User: The target is a CRM domain-containing protein from Gammaproteobacteria: MTANNHYQKDVMTQLSNNQVKFLRGKAHSLKPIVMVGANGVTDNVLEEINIALNHHELIKIKVRAEEREDKQAMIDHICQQTKAAKIQVIGHNLSIYRKSANPKIILPK

The starting design is a nanobody: QVQLQESGGGLVQAGGSLRLSCAASGSTDGIFFTGWYRQAPGKEREFVAAITPDGSTYYRDSVKGRFTISRDNAKNTVYLQMNSLKPEDTAVYYCAARVEGSEKYKNYWGQGTQVTVSS

The two are predicted to dock like this:
């Protein structure tokens, strides 16, 4: 074992393929609850996303970026900072999931 | 459409307390949370605290333990109790109600109330 194996990795949401598929099905009917605009992924936006995740667990975010690479970077940053799993990206719509302290969504095995 | 009216701002010495009120009138359909933002001169508006319909509360790290958000459903009013106030808490405080929408994330804002904390 190298020293790198002790780096902290356990804060991100991890889901099975079946669980992701289940959540993608649920995400289709969602409407966006947060928009990330030209100012990018600010602290205010991250706090709004955290509140939404705690309340709904599965949310849809509208991510507006001028370039494809910028959109991908915003999405990665959102997921990393919120520790949420990326469920689906369709156009400008990102769906993410994080289990709350009072779980509302029952995931399959 | 919801209308928001803040009150309770003022001048207070450091270490003191204030309680802000945000009275809501009109339709509350689709409101995701109600909360407080603040804006100091020359700075961007920043999140302070929020409360969701199920009663969960959220705070900016710098105010956690000093500020308490609460709601009185009978009065349609959200409160921000601000204790142990510091000069850096000086700002215009805005009540906000966040609305879910299919194409837009939408807020309603109050007119703001000034909080000034003297050193």
């Amino acid at each position: 074992m190298t020293a790198n194996n002790h780096y902290q990795k356990d804060v991100m949401t991890q889901l099975s393929n079946n669980q992701v598929k289940f959540l993608r099905g649920k995400a289709h009917s969602l409407k966006p609850i947060v928009m990330v605009g030209a100012n990018g992924v600010t602290d205010n936006v991250l706090e709004e996303i955290n509140i939404a995740l705690n309340h709904h667990e599965l949310i849809k975010i509208k991510v507006r970026a001028e370039e494809r690479e910028d959109k991908q970077a915003m999405i990665d940053h959102i997921c990393q900072q919120t520790k949420a799993a990326k469920i689906q990206v369709i156009g400008h719509n990102l769906s993410i999931y994080r289990k709350s302290a009072n779980p509302k969504i029952i995931l399959p095995k | 459409q919801v209308q928001l009216q803040e009150s309770g701002g003022g001048l207070v010495q450091a270490g003191g307390s204030l309680r802000l009120s945000c009275a809501a009138s009109g339709s509350t359909d689709g409101i995701f949370f109600t909360g407080w933002y603040r804006q100091a001169p020359g700075k961007e508006r920043e999140f302070v605290a929020a409360i969701t319909p199920d009663g969960s509360t959220y705070y900016r790290d710098s105010v956690k333990g000093r500020f308490t958000i609460s709601r009185d459903n009978a009065k349609n009013t959200v409160y921000l109790q601000m204790n142990s106030l510091k000069p850096e808490d000086t700002a215009v405080y805005y009540c906000a109600a966040r609305v879910e929408g299919s194409e837009k994330y939408k807020n309603y804002w109050g007119q703001g109330t000034q909080v000034t904390v003297s050193s």

How does it sit on the target?

Reply: All structures and outcomes here are computed from models of the complex, not measured. Numbering is sequential along each chain.

In CDR1, F32 nestles among target I33, I51, A52, H55 and H56. In CDR2, D54 rests on target H55, and Y58 on target I51 and N54. Framework R45 and F47 make backbone hydrogen bonds to target N44, and F47 also covers target E47 and I51. Target E48 takes a hydrogen bond from framework Y37 and a salt bridge from R98 of CDR3. Further along CDR3, E100 meets target I33 and H56, E103 pairs with target K62, and Y105 lies against target V34.

User: What does E100Y+Y105I do?

Reply: It is predicted to bind worse, so the start remains the running best. The edits replace the glutamate that hydrogen-bonds to target H56 and the ring on target V34. The variant cannot be placed reliably, so its contacts are unknown.

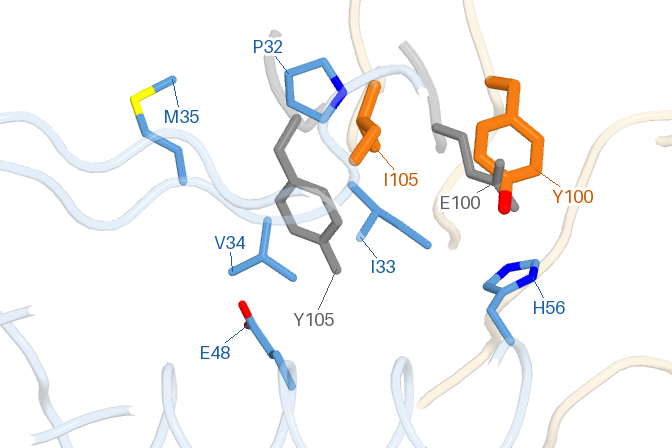
E100Y+Y105I laid onto the earlier pose near target I33, V34 and H56, with old side chains gray, new ones orange and target residues blue. Each close-up shows one of several predicted models, with close polar atoms joined by dashes; some don't hold up in repeat predictions, and the text doesn't count them.

User: And Y58F+K104E?

Reply: Predicted affinity increases, and both edits carry forward. F58 still touches target I51 and N54, neither residue at binder position 104 holds a steady contact, and D54 leaves target H55. These contacts do not explain the gain.

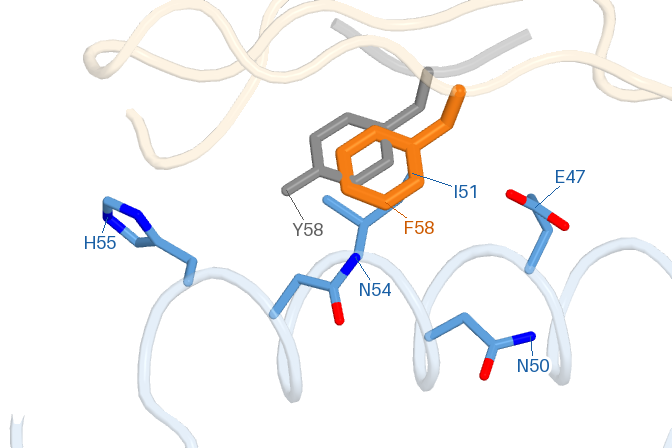
Y58F beside target I51 and N54.

User: What about R98K?

Reply: It is predicted to bind far better and becomes the running best. Lysine keeps the salt bridge to target E48, and also packs against target I33 and hydrogen-bonds to its backbone. Its smaller charged tip probably fits between helix and loop better than arginine's broad one. Binder E100 trades its hydrogen bond to target H56 for a salt bridge with target K31, D54 returns to target H55, and Y105 loses a contact with target M35.

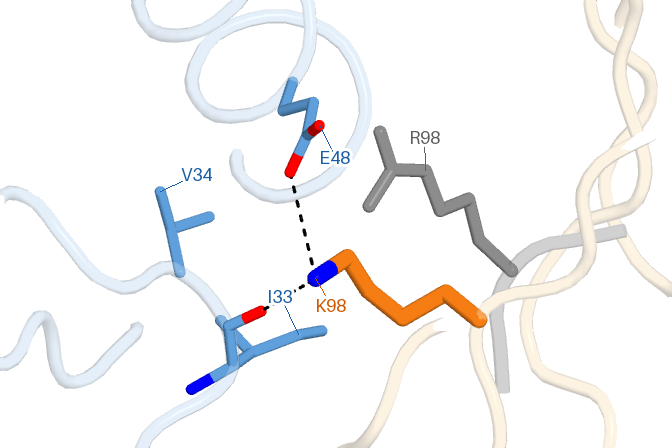
R98K with target I33, V34 and E48.

User: How does E104D+Y105F fare?

Reply: It is far inferior by the score and is dropped. In the running best, E104 now touches target P32 and M35 and pairs with target K62, while Y105 lies on target K31 and I33, bonding backbone to backbone with target P32. D104 has no steady partner, perhaps because it is too short. F105 shifts to target I33, V34 and M35 without that backbone bond, and K98 stops packing against target I33. Either edit could be responsible.

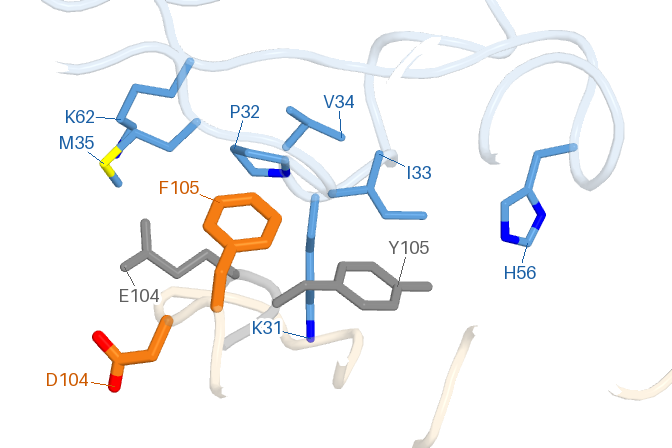
E104D+Y105F near target K31 through M35 and K62.

User: And S102D?

Reply: It is predicted to be harmless but no real help, so S102 stays. Both side chains only graze target K31, and the added negative charge forms no salt bridge.

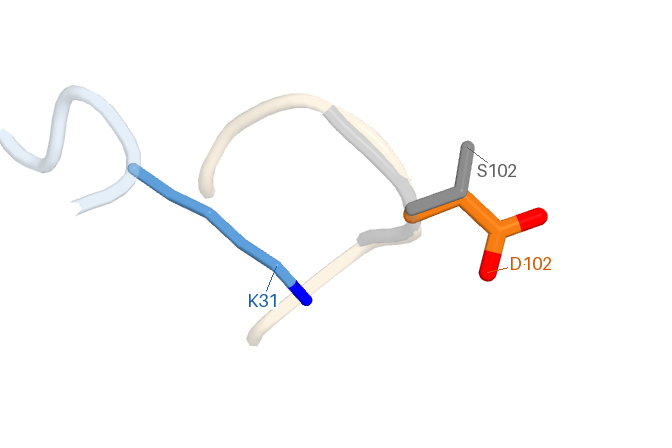
S102D beside target K31.

User: What happens with D54Y?

Reply: Predicted affinity decreases sharply, and D54 stays. Both residues rest on target H55, so the contacts leave the loss unexplained. The ring's bulk or the missing charge may matter.

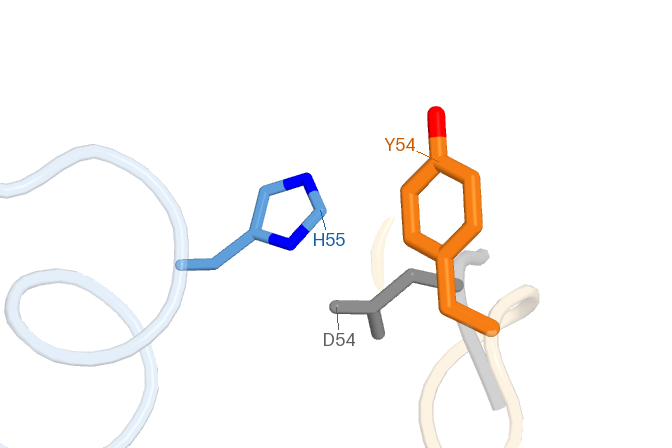
D54Y beside target H55.

User: What about P53H+K98W?

Reply: This step is predicted to be very harmful and is discarded, with no dependable pose. It removes the proline on target H55 and the lysine linking target I33 and E48. Bulky, neutral tryptophan cannot supply that salt bridge, though the step does not isolate its effect.

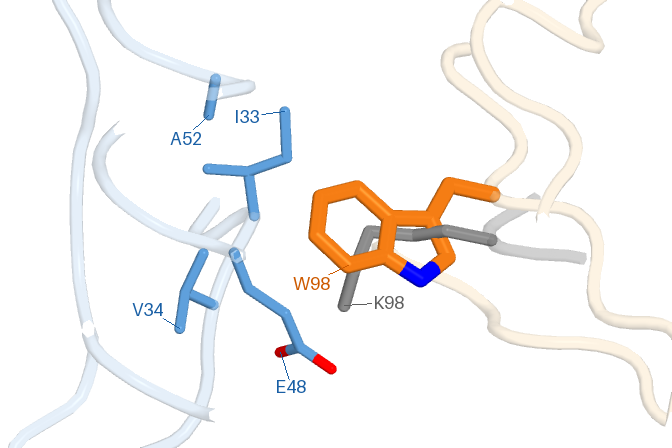
K98W near target I33, E48 and A52.

User: And P53S+Y105F?

Reply: It is predicted to bind far worse, leaving the running best unchanged. Serine may loosen CDR2 where P53 meets target H55, and phenylalanine removes the hydroxyl from the ring on target K31 and I33. With no trustworthy pose, both are only possible causes.

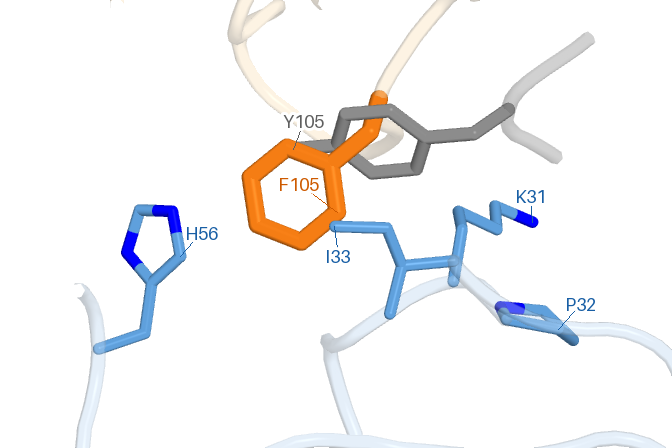
Y105F near target K31, P32 and I33.

User: What does G101Y do?

Reply: It is inferior by the score, so G101 stays. The backbone hydrogen bond to target K31 survives, but the new ring adds no contact. Binder Y105 gains packing on target P32 as E104 loses it, and D54 and K98 lose their packing on target H55 and I33, respectively. Glycine's flexibility may help the loop settle.

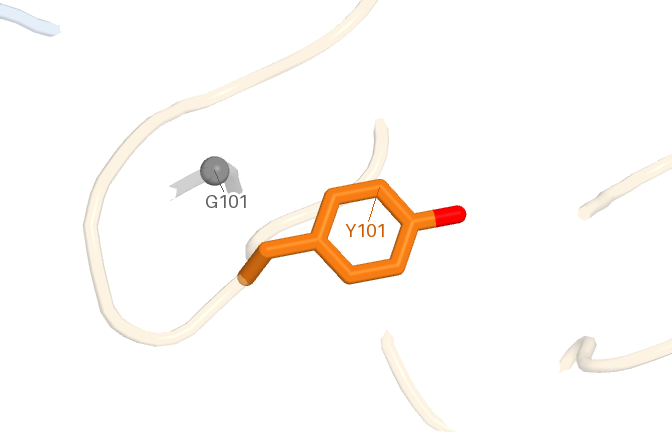
G101Y, with no target residue close enough to draw.

User: How about G30R+F58Y?

Reply: The pair is predicted to be helpful and joins the running best. Binder position 30 has no steady contact before or after. Y58 keeps the packing on target I51 and N54 and adds a hydrogen bond to the latter. That bond is a plausible contributor, but an indirect effect of R30 cannot be excluded.

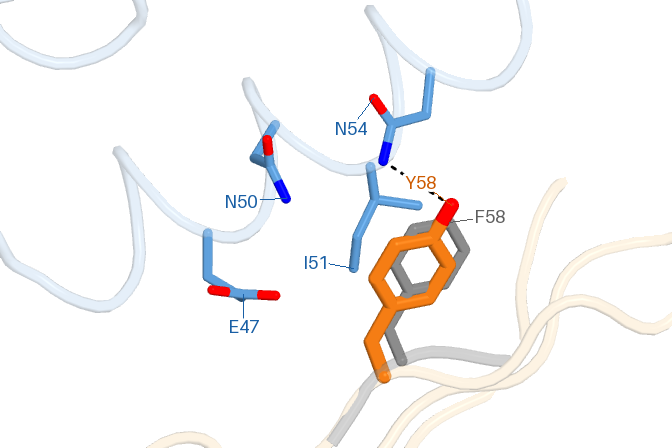
F58Y beside target N50, I51 and N54.

User: And N107S?

Reply: Predicted affinity decreases, so N107 stays. Asparagine brushes target E48, whereas serine has no steady contact, and Y58 loses its hydrogen bond to target N54. A peripheral residue may thus influence how the whole binder sits.

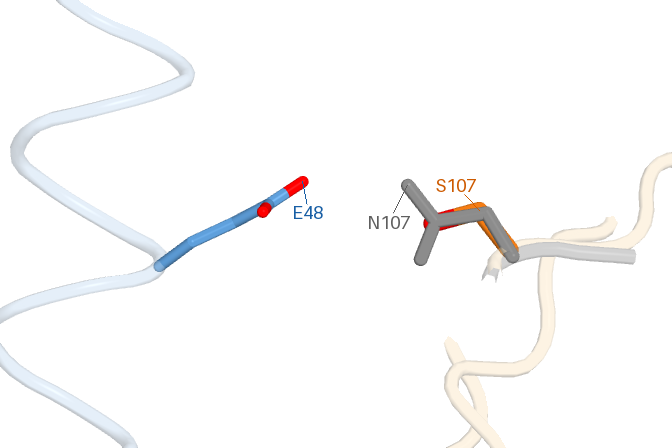
N107S near target E48.

User: What about Y58V+Y105I?

Reply: It is far inferior by the score and is set aside. The two tyrosines cover target I51 and N54 on the helix and target K31 and I33 on the loop. Smaller, branched side chains probably cover less, but the variant's placement is too uncertain to tell.

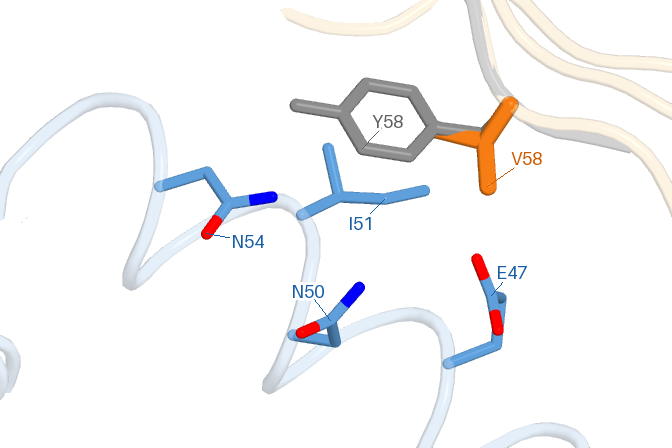
Y58V laid onto the earlier pose beside target I51 and N54.

User: How does F33M+T52G do?

Reply: It is predicted to bind far worse, and neither edit is kept. Binder F33 only skims target E48 and I51, and T52 skims target I51 and H55. M33 now packs against target I51, while G52 has no steady contact. Binder F32 loses target I51 and A52, and D54 loses target H55, suggesting that one or both original residues support their neighbors.

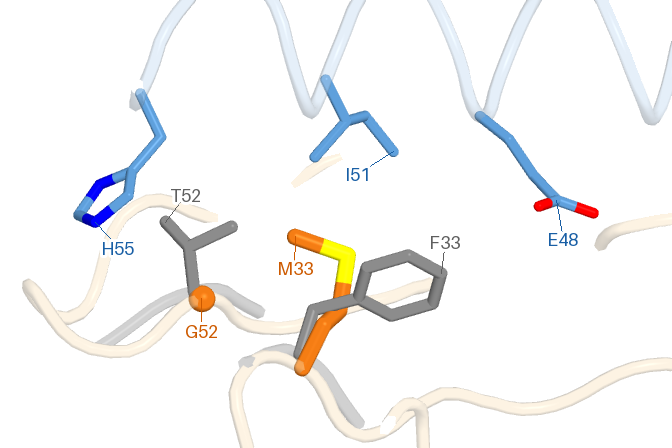
F33M+T52G with target E48, I51 and H55.

User: And E103D+Y105N?

Reply: Predicted affinity decreases greatly, so the running best stands. D103 loses the glutamate's faint touch on target K31 and P32. N105 packs on target I33 and hydrogen-bonds to its backbone, but gives up target K31 and P32. K98 loses both its contacts with target I33, possibly displaced by the asparagine. E100 swaps its salt bridge with target K31 for a hydrogen bond to target H56, and F33 gains packing on target I51.

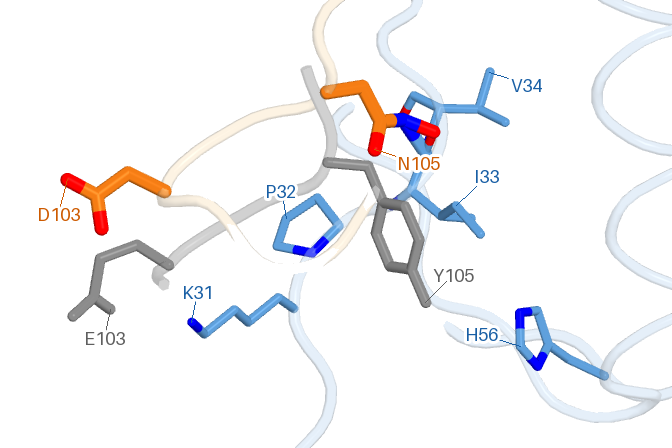
E103D+Y105N near target K31, P32 and I33.

User: What does F33P+Y105I do?

Reply: It is predicted to be very harmful and is not kept. No reliable pose emerges. Proline could distort the backbone beside binder F32, and isoleucine lacks the flat ring that lies on target K31 and I33.

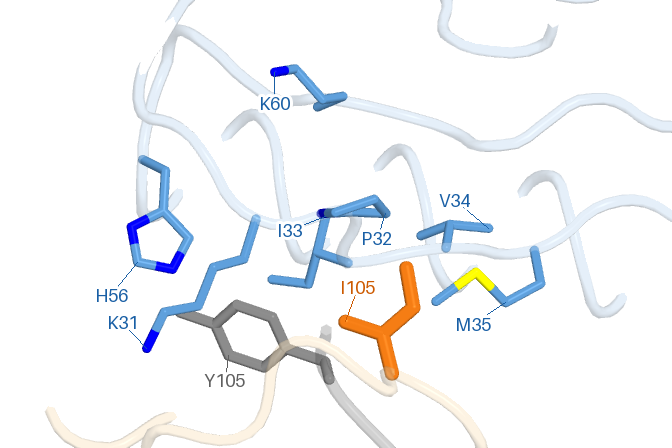
Y105I laid onto the earlier pose near target K31, P32 and I33.

User: What about P53D+Y105R?

Reply: It is far inferior by the score, so both edits are dropped. Charges replace a proline that grazes target H55 and a ring lying on target K31 and I33. Arginine might be repelled by that lysine, but there is no dependable pose to check.

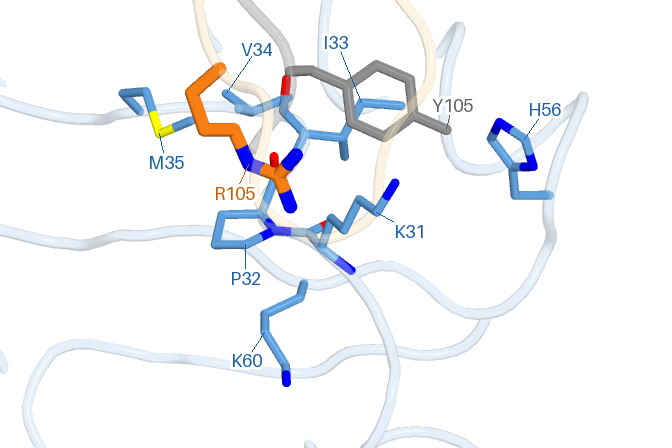
Y105R laid onto the earlier pose near target K31, I33 and K60.

User: And F32Y+Y105F?

Reply: It is predicted to bind far worse, and the running best holds. One hydroxyl is added where F32 sits among target I33, I51, A52, H55 and H56, and another is removed beside the target loop. Burying a polar group in that largely nonpolar pocket may be costly, though the pose is uncertain and the edits are not separated.

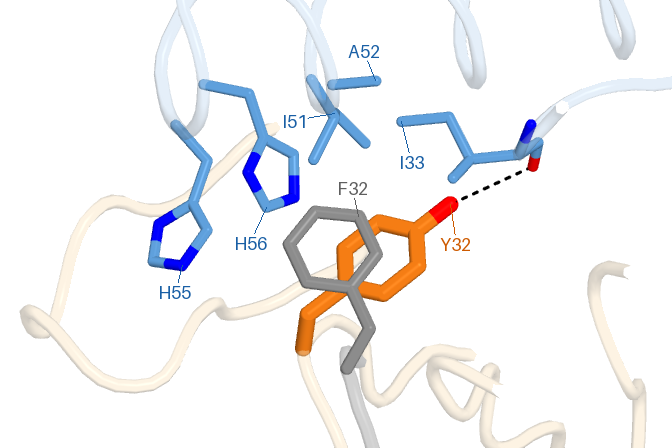
F32Y among target I33, I51, A52, H55 and H56.

User: Which design ranks highest overall?

Reply: The one carrying G30R+R98K+K104E, with binder position 58 back at tyrosine. It is predicted to bind far better than the start, with a confidently modelled interface. Its sequence is: QVQLQESGGGLVQAGGSLRLSCAASGSTDRIFFTGWYRQAPGKEREFVAAITPDGSTYYRDSVKGRFTISRDNAKNTVYLQMNSLKPEDTAVYYCAAKVEGSEEYKNYWGQGTQVTVSS

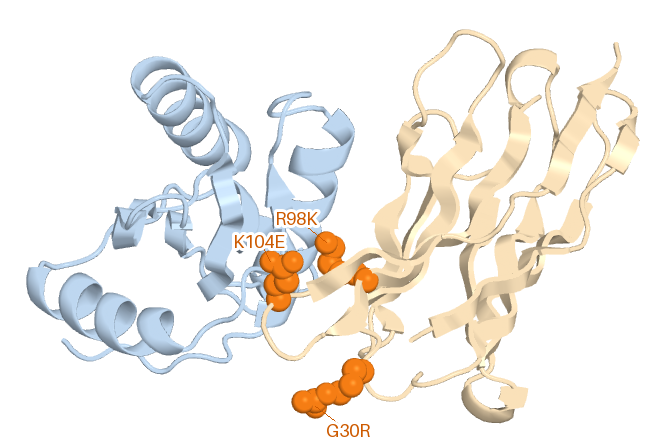
The whole final complex, with the target pale blue, the binder pale orange and side chains that differ from the start as orange spheres.

User: What does this target want from a binder?

Reply: The predictions most clearly favor lysine at binder position 98, joining target E48 to the backbone of target I33. Along the target helix, the favored design uses aromatic F32, F47 and Y58 around target I51, with D54 on target H55 and framework backbone bonds to target N44. In CDR3, it has glutamates at 100 and 104 for target K31 and K62, glycine at 101, and tyrosine at 105 along the target loop.

The predictions argue against tyrosine at binder positions 54 and 101 and serine at 107. Every variant replacing Y105, P53 or F33 also ranks lower, although always with a second edit, so keeping those residues is prudent even though their separate contributions are unknown.